# Fitting a nanobody to a BLUF domain

A protein surface that mixes charged side chains, hydrophobic patches and exposed loop backbone poses a problem of compensation. A binder must cover the nonpolar parts while giving each polar group it buries a partner to replace water. Here the surface belongs to a BLUF domain-containing protein from Puniceibacterium, and the binder is a nanobody. All structures and binding outcomes are predictions drawn from modelled complexes, not measurements.

Target sequence: MSHLRLIYASRPFGFDPGTLNGVLLDSRRCNLRDDITGALITRADLFLQLLEGPPDKVNAAYDRIRRDDRHIEIRELVRRDADTRLFAGWAMRDDPARSWLWSREELAAGALDTASESEVEAVFVRVWREALN

Starting nanobody: QVQLVESGGGSVQPGESLRLSCQASGRISSFQVMAWYRQAPGKQRELVARIFDASLTEYGDSAWGRFTISRDNTRNTVYLQMTSLNVEDTAVYYCNGLYVGRGNPDDMEDYWGRGTQVTVSS

Backbone model:
């Protein structure tokens, strides 16, 4: 059965542990209800999130995310059908950004503007691979 | 209860092609990830290719550009198309399937086939 895989980036508006915890609690509750799985990569200048699940539920979640005032500059990076779930085990896995991710300088220079869908998905494949080890 | 069975191995000459197949059977009807690994005598097992879905694959350095992984979820089968084979590709090729229970990352099951021999010799 096909799922919708959606990946977006945004800039946190005020990055602190309380705000992040609230985002994660809201995401996990809604995702468990709606059969959505995924991962959120975090850094002070970047939220990078993958959502997988029923297309109507993922679209509704993304609409709520786009209206959420805890972040700005929301940009959709990947939207496609997928036959499997990359993060099937997690309602929302949270991961601090790793040193191999785009640097702040690379983002400021437009790395997300030039990244292919494959390159964006590869970030999450690497997070997945490291989570299994 | 869960079985991965490889087929399609054999002996070929350098430059030739082979297609490996791996069919899964048992209680797991769909794996989140399927992969091919290989092990040559005296070497460690290495990743050849991994597939999540048709658009999301990874290849080991030795396979890049020559091998293609694909899967048919309706037959619960993964394939490895190997082209431009050389002597260094001689190895036992293993099928691997990873199942992860939804909503429970601790519900993870990793299965291996018994392997199929590929021999490339002039």
């Amino acid at each position: 059965m096909s799922h919708l895989r959606l990946i977006y980036a945004s800039r946190p508006f005020g990055f602190d542990p309380g705000t992040l915890n609230g985002v994660l609690l809201d995401s996990r509750r809604c995702n468990l209800r709606d059969d959505i799985t995924g991962a959120l990569i975090t850094r002070a200048d970047l939220f990078l999130q993958l959502l997988e699940g029923p297309p109507d539920k993922v679209n509704a979640a993304y609409d709520r995310i786009r209206r959420d005032d805890r972040h700005i500059e929301i940009r959709e990076l990947v939207r496609r059908d997928a036959d499997t779930r990359l993060f099937a085990g997690w309602a929302m896995r949270d991961d601090p950004a790793r040193s191999w991710l785009w640097s702040r300088e690379e983002l400021a220079a437009g790395a997300l503007d030039t990244a292919s869908e494959s390159e964006v998905e590869a970030v999450f494949v690497r997070v997945w691979r490291e989570a299994l080890n | 209860q869960v079985q991965l069975v490889e087929s399609g191995g054999g002996s070929v000459q350098p430059g030739e092609s082979l297609r490996l197949s791996c069919q899964a059977s048992g209680r797991i009807s769909s794996f989140q990830v399927m992969a091919w690994y290989r092990q040559a005598p005296g070497k460690q097992r290495e990743l050849v290719a991994r597939i999540f879905d048709a658009s999301l694959t990874e290849y080991g350095d030795s396979a890049w550009g020559r091998f293609t992984i694909s899967r048919d979820n309706t037959r619960n089968t993964v394939y490895l198309q190997m082209t431009s084979l050389n002597v260094e590709d001689t190895a036992v090729y293993y099928c691997n399937g990873l199942y992860v229970g939804r909503g429970n990352p601790d519900d993870m099951e990793d299965y291996w086939g018994r392997g199929t021999q590929v021999t490339v010799s002039s």

Numbering is sequential along each chain, without an antibody scheme. In the starting model, binder V33, R50, F52 and L98 gather around the target's helical W128. CDR2 also pairs with target arginines, while CDR3 follows the target loop from A88 to W90. Each candidate makes substitutions in the baseline, the best design so far.

## The arginine pair and the loop face

The first candidate combines D53L, R102T and G103D, and its predicted interface is far worse than the baseline's. No reliable pose emerges. In the baseline, binder D53 forms salt bridges with target R5 and R80, R102 pairs with target D35, and G103 bonds backbone to backbone with target A88. Leucine and threonine cannot supply those charge pairs, but the three effects cannot be separated.

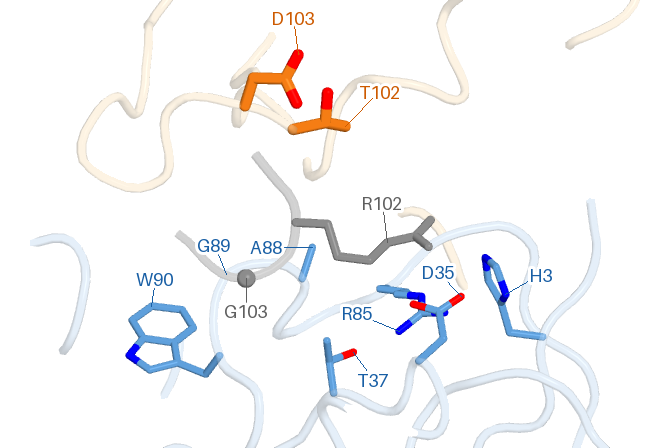
R102T and G103D overlaid on the earlier pose near target D35, R85 and A88, with old side chains gray, new ones orange and target residues blue. Dashes in these pictures mark polar contacts in a single prediction; some don't hold up in repeat predictions, and the text doesn't count them.

F31L, in CDR1, seems inconsequential for predicted binding. Either side chain only grazes target T84, so the ring has little contact to lose. Binder S55 gains a hydrogen bond to target R80, but the baseline stands.

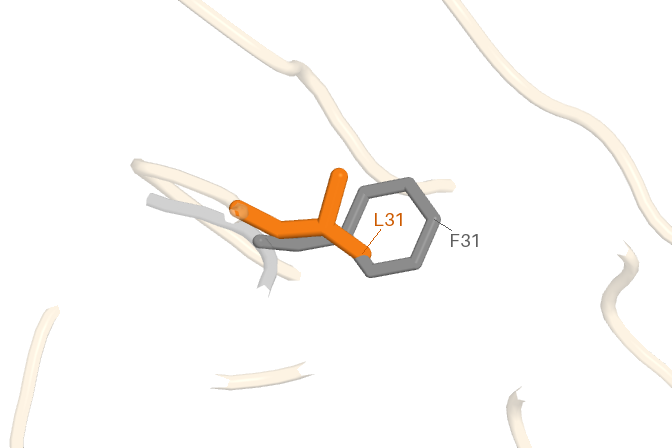
F31L, with no target residue near enough to draw.

When introduced into this binder, D53P is predicted to impair binding severely, leaving no dependable pose. Proline removes the carboxylate that bridges target R5 and R80, and it also constrains the CDR2 backbone. Either could account for the loss.

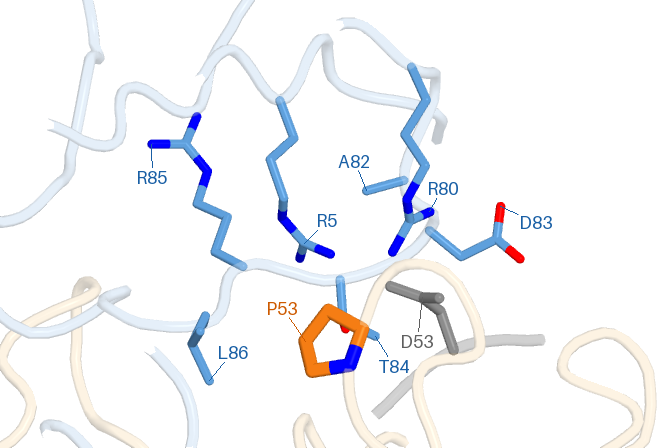
D53P overlaid on the earlier pose, near target R5, R80 and T84.

Predicted binding after G103Y improves. The tyrosine keeps glycine's backbone bond to target A88, packs against target L32, I36, T37, W90 and A91, and hydrogen-bonds to the backbone of target N31 and I36. It appears to fill a vacant niche, with a ring for the walls and a hydroxyl for the exposed peptide groups. This candidate becomes the baseline.

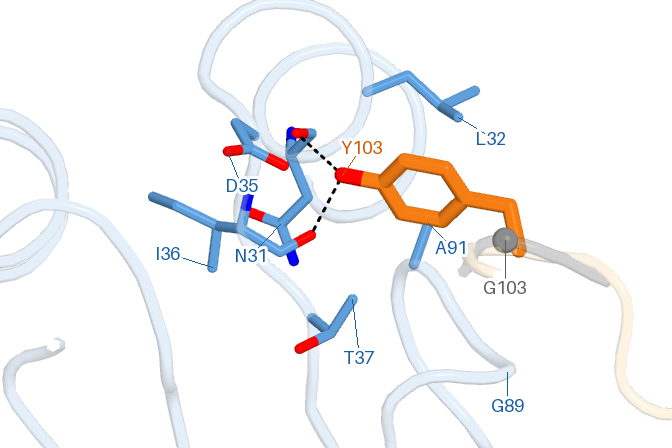
G103Y among target N31, L32, I36, T37 and A91.

With S55P, the computed interface is far worse than the baseline's, and the model finds no convincing pose. Binder S55 only brushes target R80 and E121, so lost contacts explain little. Proline may instead distort the CDR2 turn that presents F52 and D53.

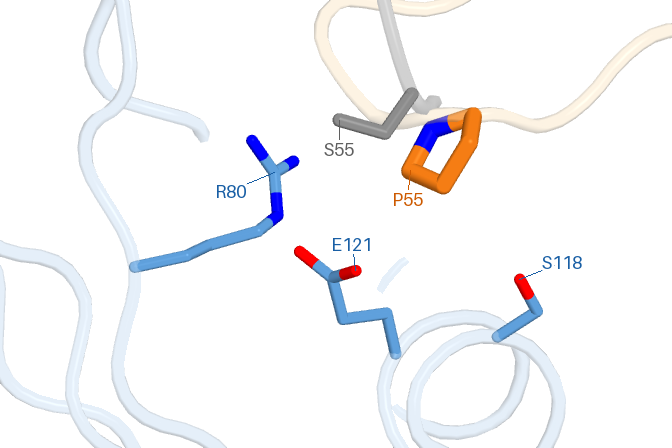
S55P near target R80, S118 and E121.

## CDR3 and the terminal helix

M108R seems favorable to predicted binding. The methionine rests against target L132, near the end of the chain, whereas the arginine hydrogen-bonds to that residue's backbone. A long hydrogen-bond donor plausibly suits a helix end, where carbonyls lack their usual partners. R108 joins Y103 in the baseline.

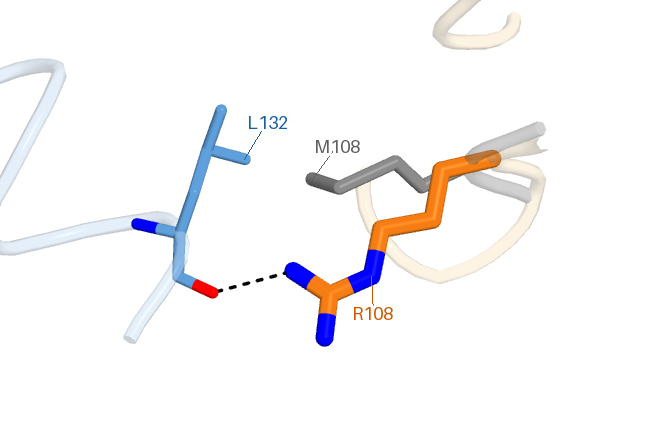
M108R beside target L132.

Introduced together, D53N, S55P and Y103R are predicted to impair binding greatly, and no credible pose remains. Asparagine removes the charge facing target R5 and R80, and arginine replaces the ring in the niche by target L32. Since S55P is highly damaging alone, the result says little about the other two.

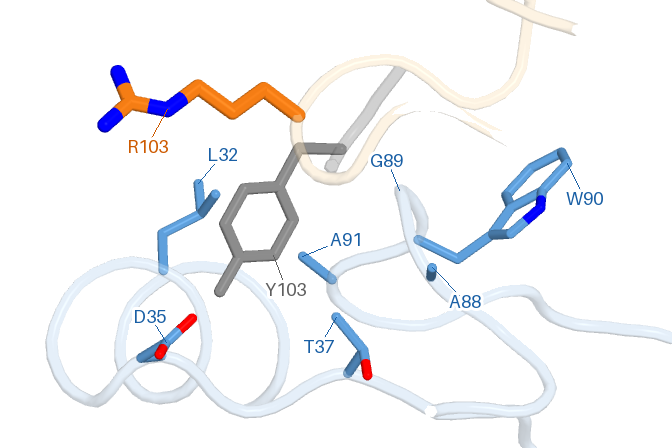
Y103R near target L32, D35, T37 and W90.

Modelled binding after F52R, Y103F and R108S deteriorates sharply, without a trustworthy pose. Binder F52 ordinarily lies against target L86, V125 and W128, a hydrophobic patch where a charge would probably be costly. Phenylalanine at 103 lacks the hydroxyl, and serine at 108 may not reach target L132. None of these is isolated.

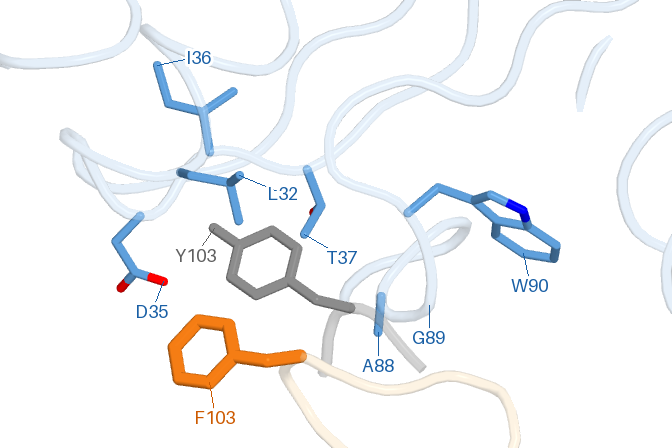
Y103F overlaid on the earlier pose, near target L32, I36, T37 and W90.

The predicted interface for F31W, N104Y and R108Y is far poorer than the baseline's, with no settled pose. Previously, binder F31 skims target T84, N104 bonds through its backbone to target G89, and R108 bonds to target L132. The new rings may crowd the interface, but the contacts identify no single cause.

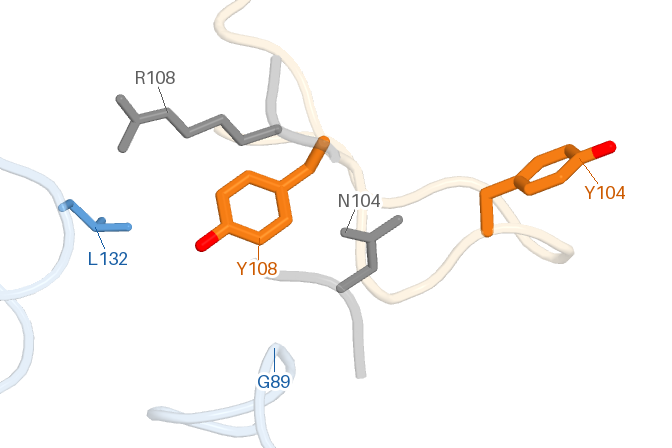
N104Y and R108Y overlaid on the earlier pose, near target G89 and L132.

Q32Y, Y103R and D106L together seem strongly unfavorable to predicted binding, and their pose is uncertain. Binder Q32 has only light contacts, including target A88 and W128, and D106 has no persistent ones. Losing the well-packed Y103 is thus a reasonable suspect, though an unproven one.

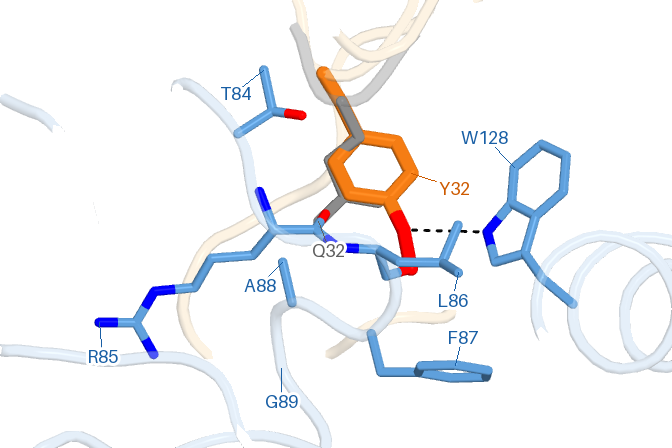
Q32Y near target T84, R85, A88 and W128.

## The rim and the tryptophan patch

When introduced into this binder, G101Y has little effect on predicted binding and is not kept. Like the glycine, the tyrosine makes only glancing contact with target A88 and G89. An aromatic ring apparently adds little without a surface to settle against.

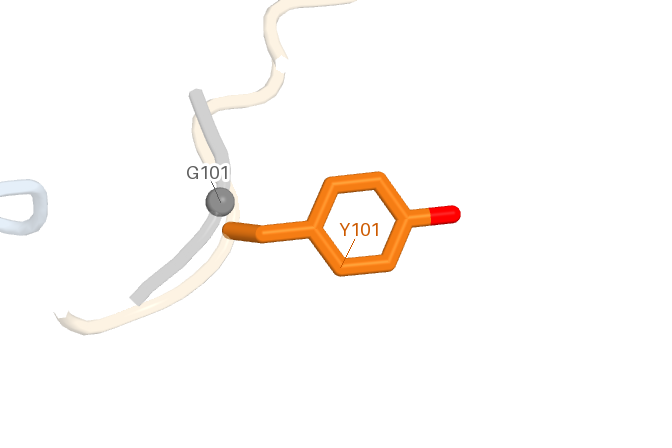
G101Y, with no target residue near enough to draw.

Computed binding after S55T remains comparable, so the baseline keeps serine. Threonine turns a faint contact with target R80 into a hydrogen bond, perhaps one that merely replaces a bond to water. Its tolerance fits the idea that proline's difficulty here lies in the backbone.

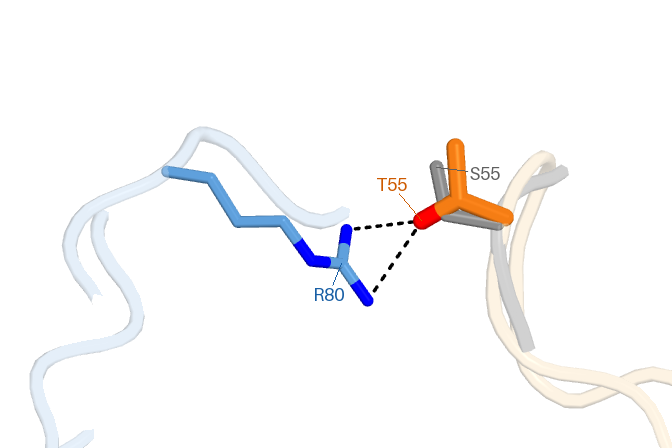
S55T beside target R80.

The modelled interface for V33I, L98V and N104K is worse than the baseline's. Binder I33 still packs against target W128, and K104 preserves the backbone bond to target G89, but the shorter V98 loses leucine's contact with W128. That gap is the most visible explanation, although L98V is not tested alone.

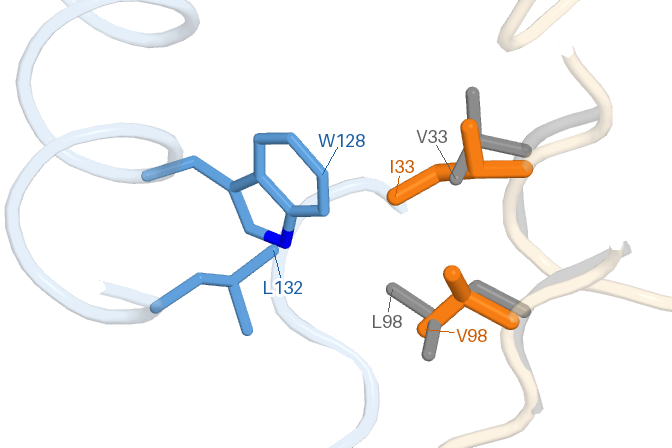
V33I and L98V near target W128 and L132.

R102D seems unfavorable to predicted binding. The arginine pairs with target D35 and lies against target R85, despite their like charges. Aspartate loses both contacts and only grazes target A88, while binder L56 gains packing on target E121. The lost contacts may matter, as may placing an acid near D35.

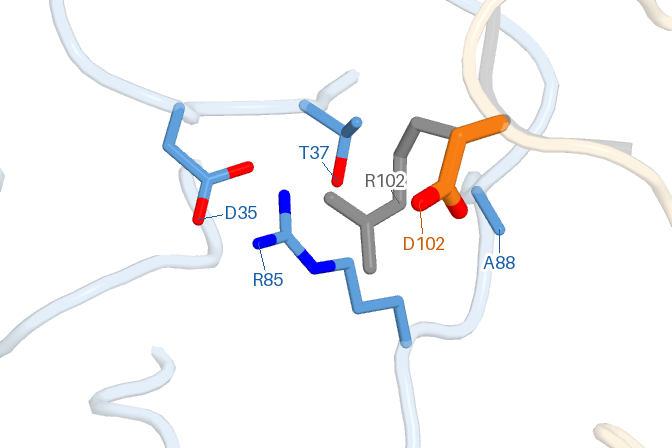
R102D near target D35, T37, R85 and A88.

Introduced together, S29T, E58D and P105A improve predicted binding. Binder T29 packs against target D83, which serine hardly reaches, and D58 retains both the contact with target V125 and the salt bridge to target R129. A105 keeps proline's packing on target G89 and W90 and adds a backbone bond to G89, plausibly through the amide hydrogen that proline lacks. Binder L56 also gains contact with target E121. The credit cannot be divided, and all three enter the baseline.

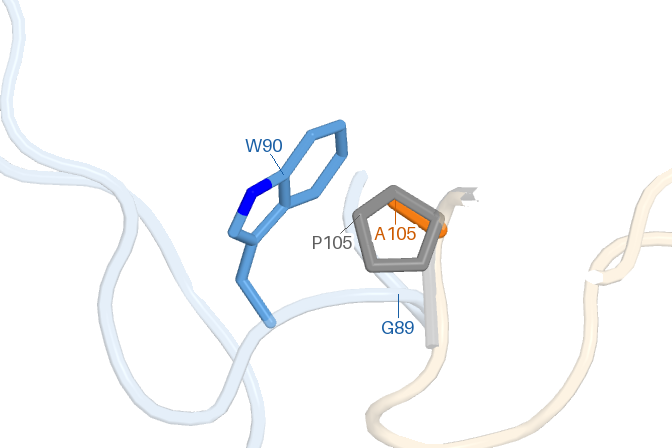
P105A beside target G89 and W90.

Predicted binding after V33S, G101P and R102P improves. Binder V100 gains packing on target A88, but much is lost: S33 scarcely reaches target W128, P102 gives up the salt bridge to target D35, and binder Q32 loses hydrogen bonds to target W128 and the backbone of target R85. Both prolines only brush the target, so the contacts do not explain the gain well. They may stiffen CDR3 in a suitable shape. All three are kept, showing that the D35 pairing is dispensable in this setting.

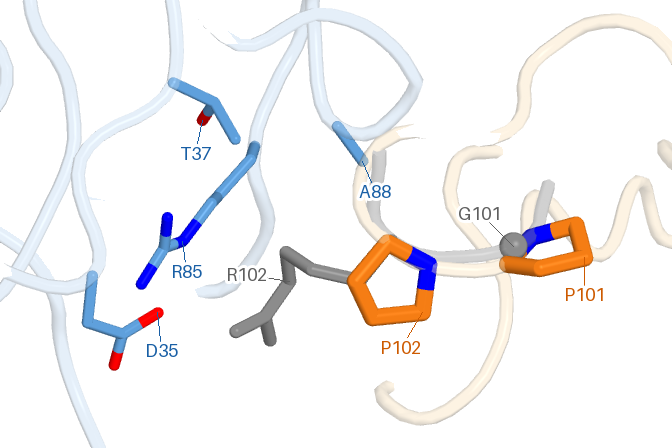
R102P and G101P near target D35, T37, R85 and A88.

## The assembled interface

This last baseline is the best design overall, with a confidently modelled interface and predicted binding far better than the start's. It carries S29T, V33S, E58D, G101P, R102P, G103Y, P105A and M108R.

Final nanobody: QVQLVESGGGSVQPGESLRLSCQASGRITSFQSMAWYRQAPGKQRELVARIFDASLTDYGDSAWGRFTISRDNTRNTVYLQMTSLNVEDTAVYYCNGLYVPPYNADDREDYWGRGTQVTVSS

In its model, binder Q32 bonds to target T84 and L86, framework R71 and N73 engage target D83, and R108 now packs against target L132.

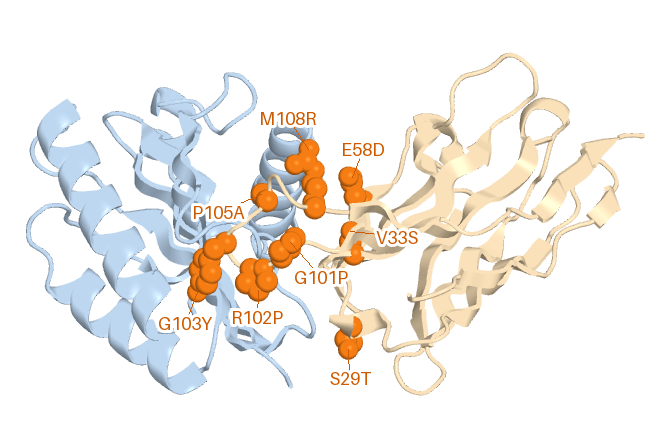
The final complex, with the target pale blue, the binder pale orange and side chains that differ from the start as orange spheres.

The predictions favor tyrosine at binder position 103, filling the niche by target L32, I36 and W90 and bonding to its backbone. The best model also covers the target's W128 patch with aromatic F52 and leucine 98, sets acids at 53 and 58 against target R5, R80 and R129, and bonds the backbone of 103 to 105 to target A88 and G89. Arginine is favored over methionine at 108, while 31 and 101 tolerate varied side chains.

The predictions argue against proline at binder 53 or 55, although it is accommodated at 101 and 102, and against aspartate at 102. More tentatively, because the evidence comes from combined substitutions, they discourage shortening L98, putting a charge at 52 or replacing Y103.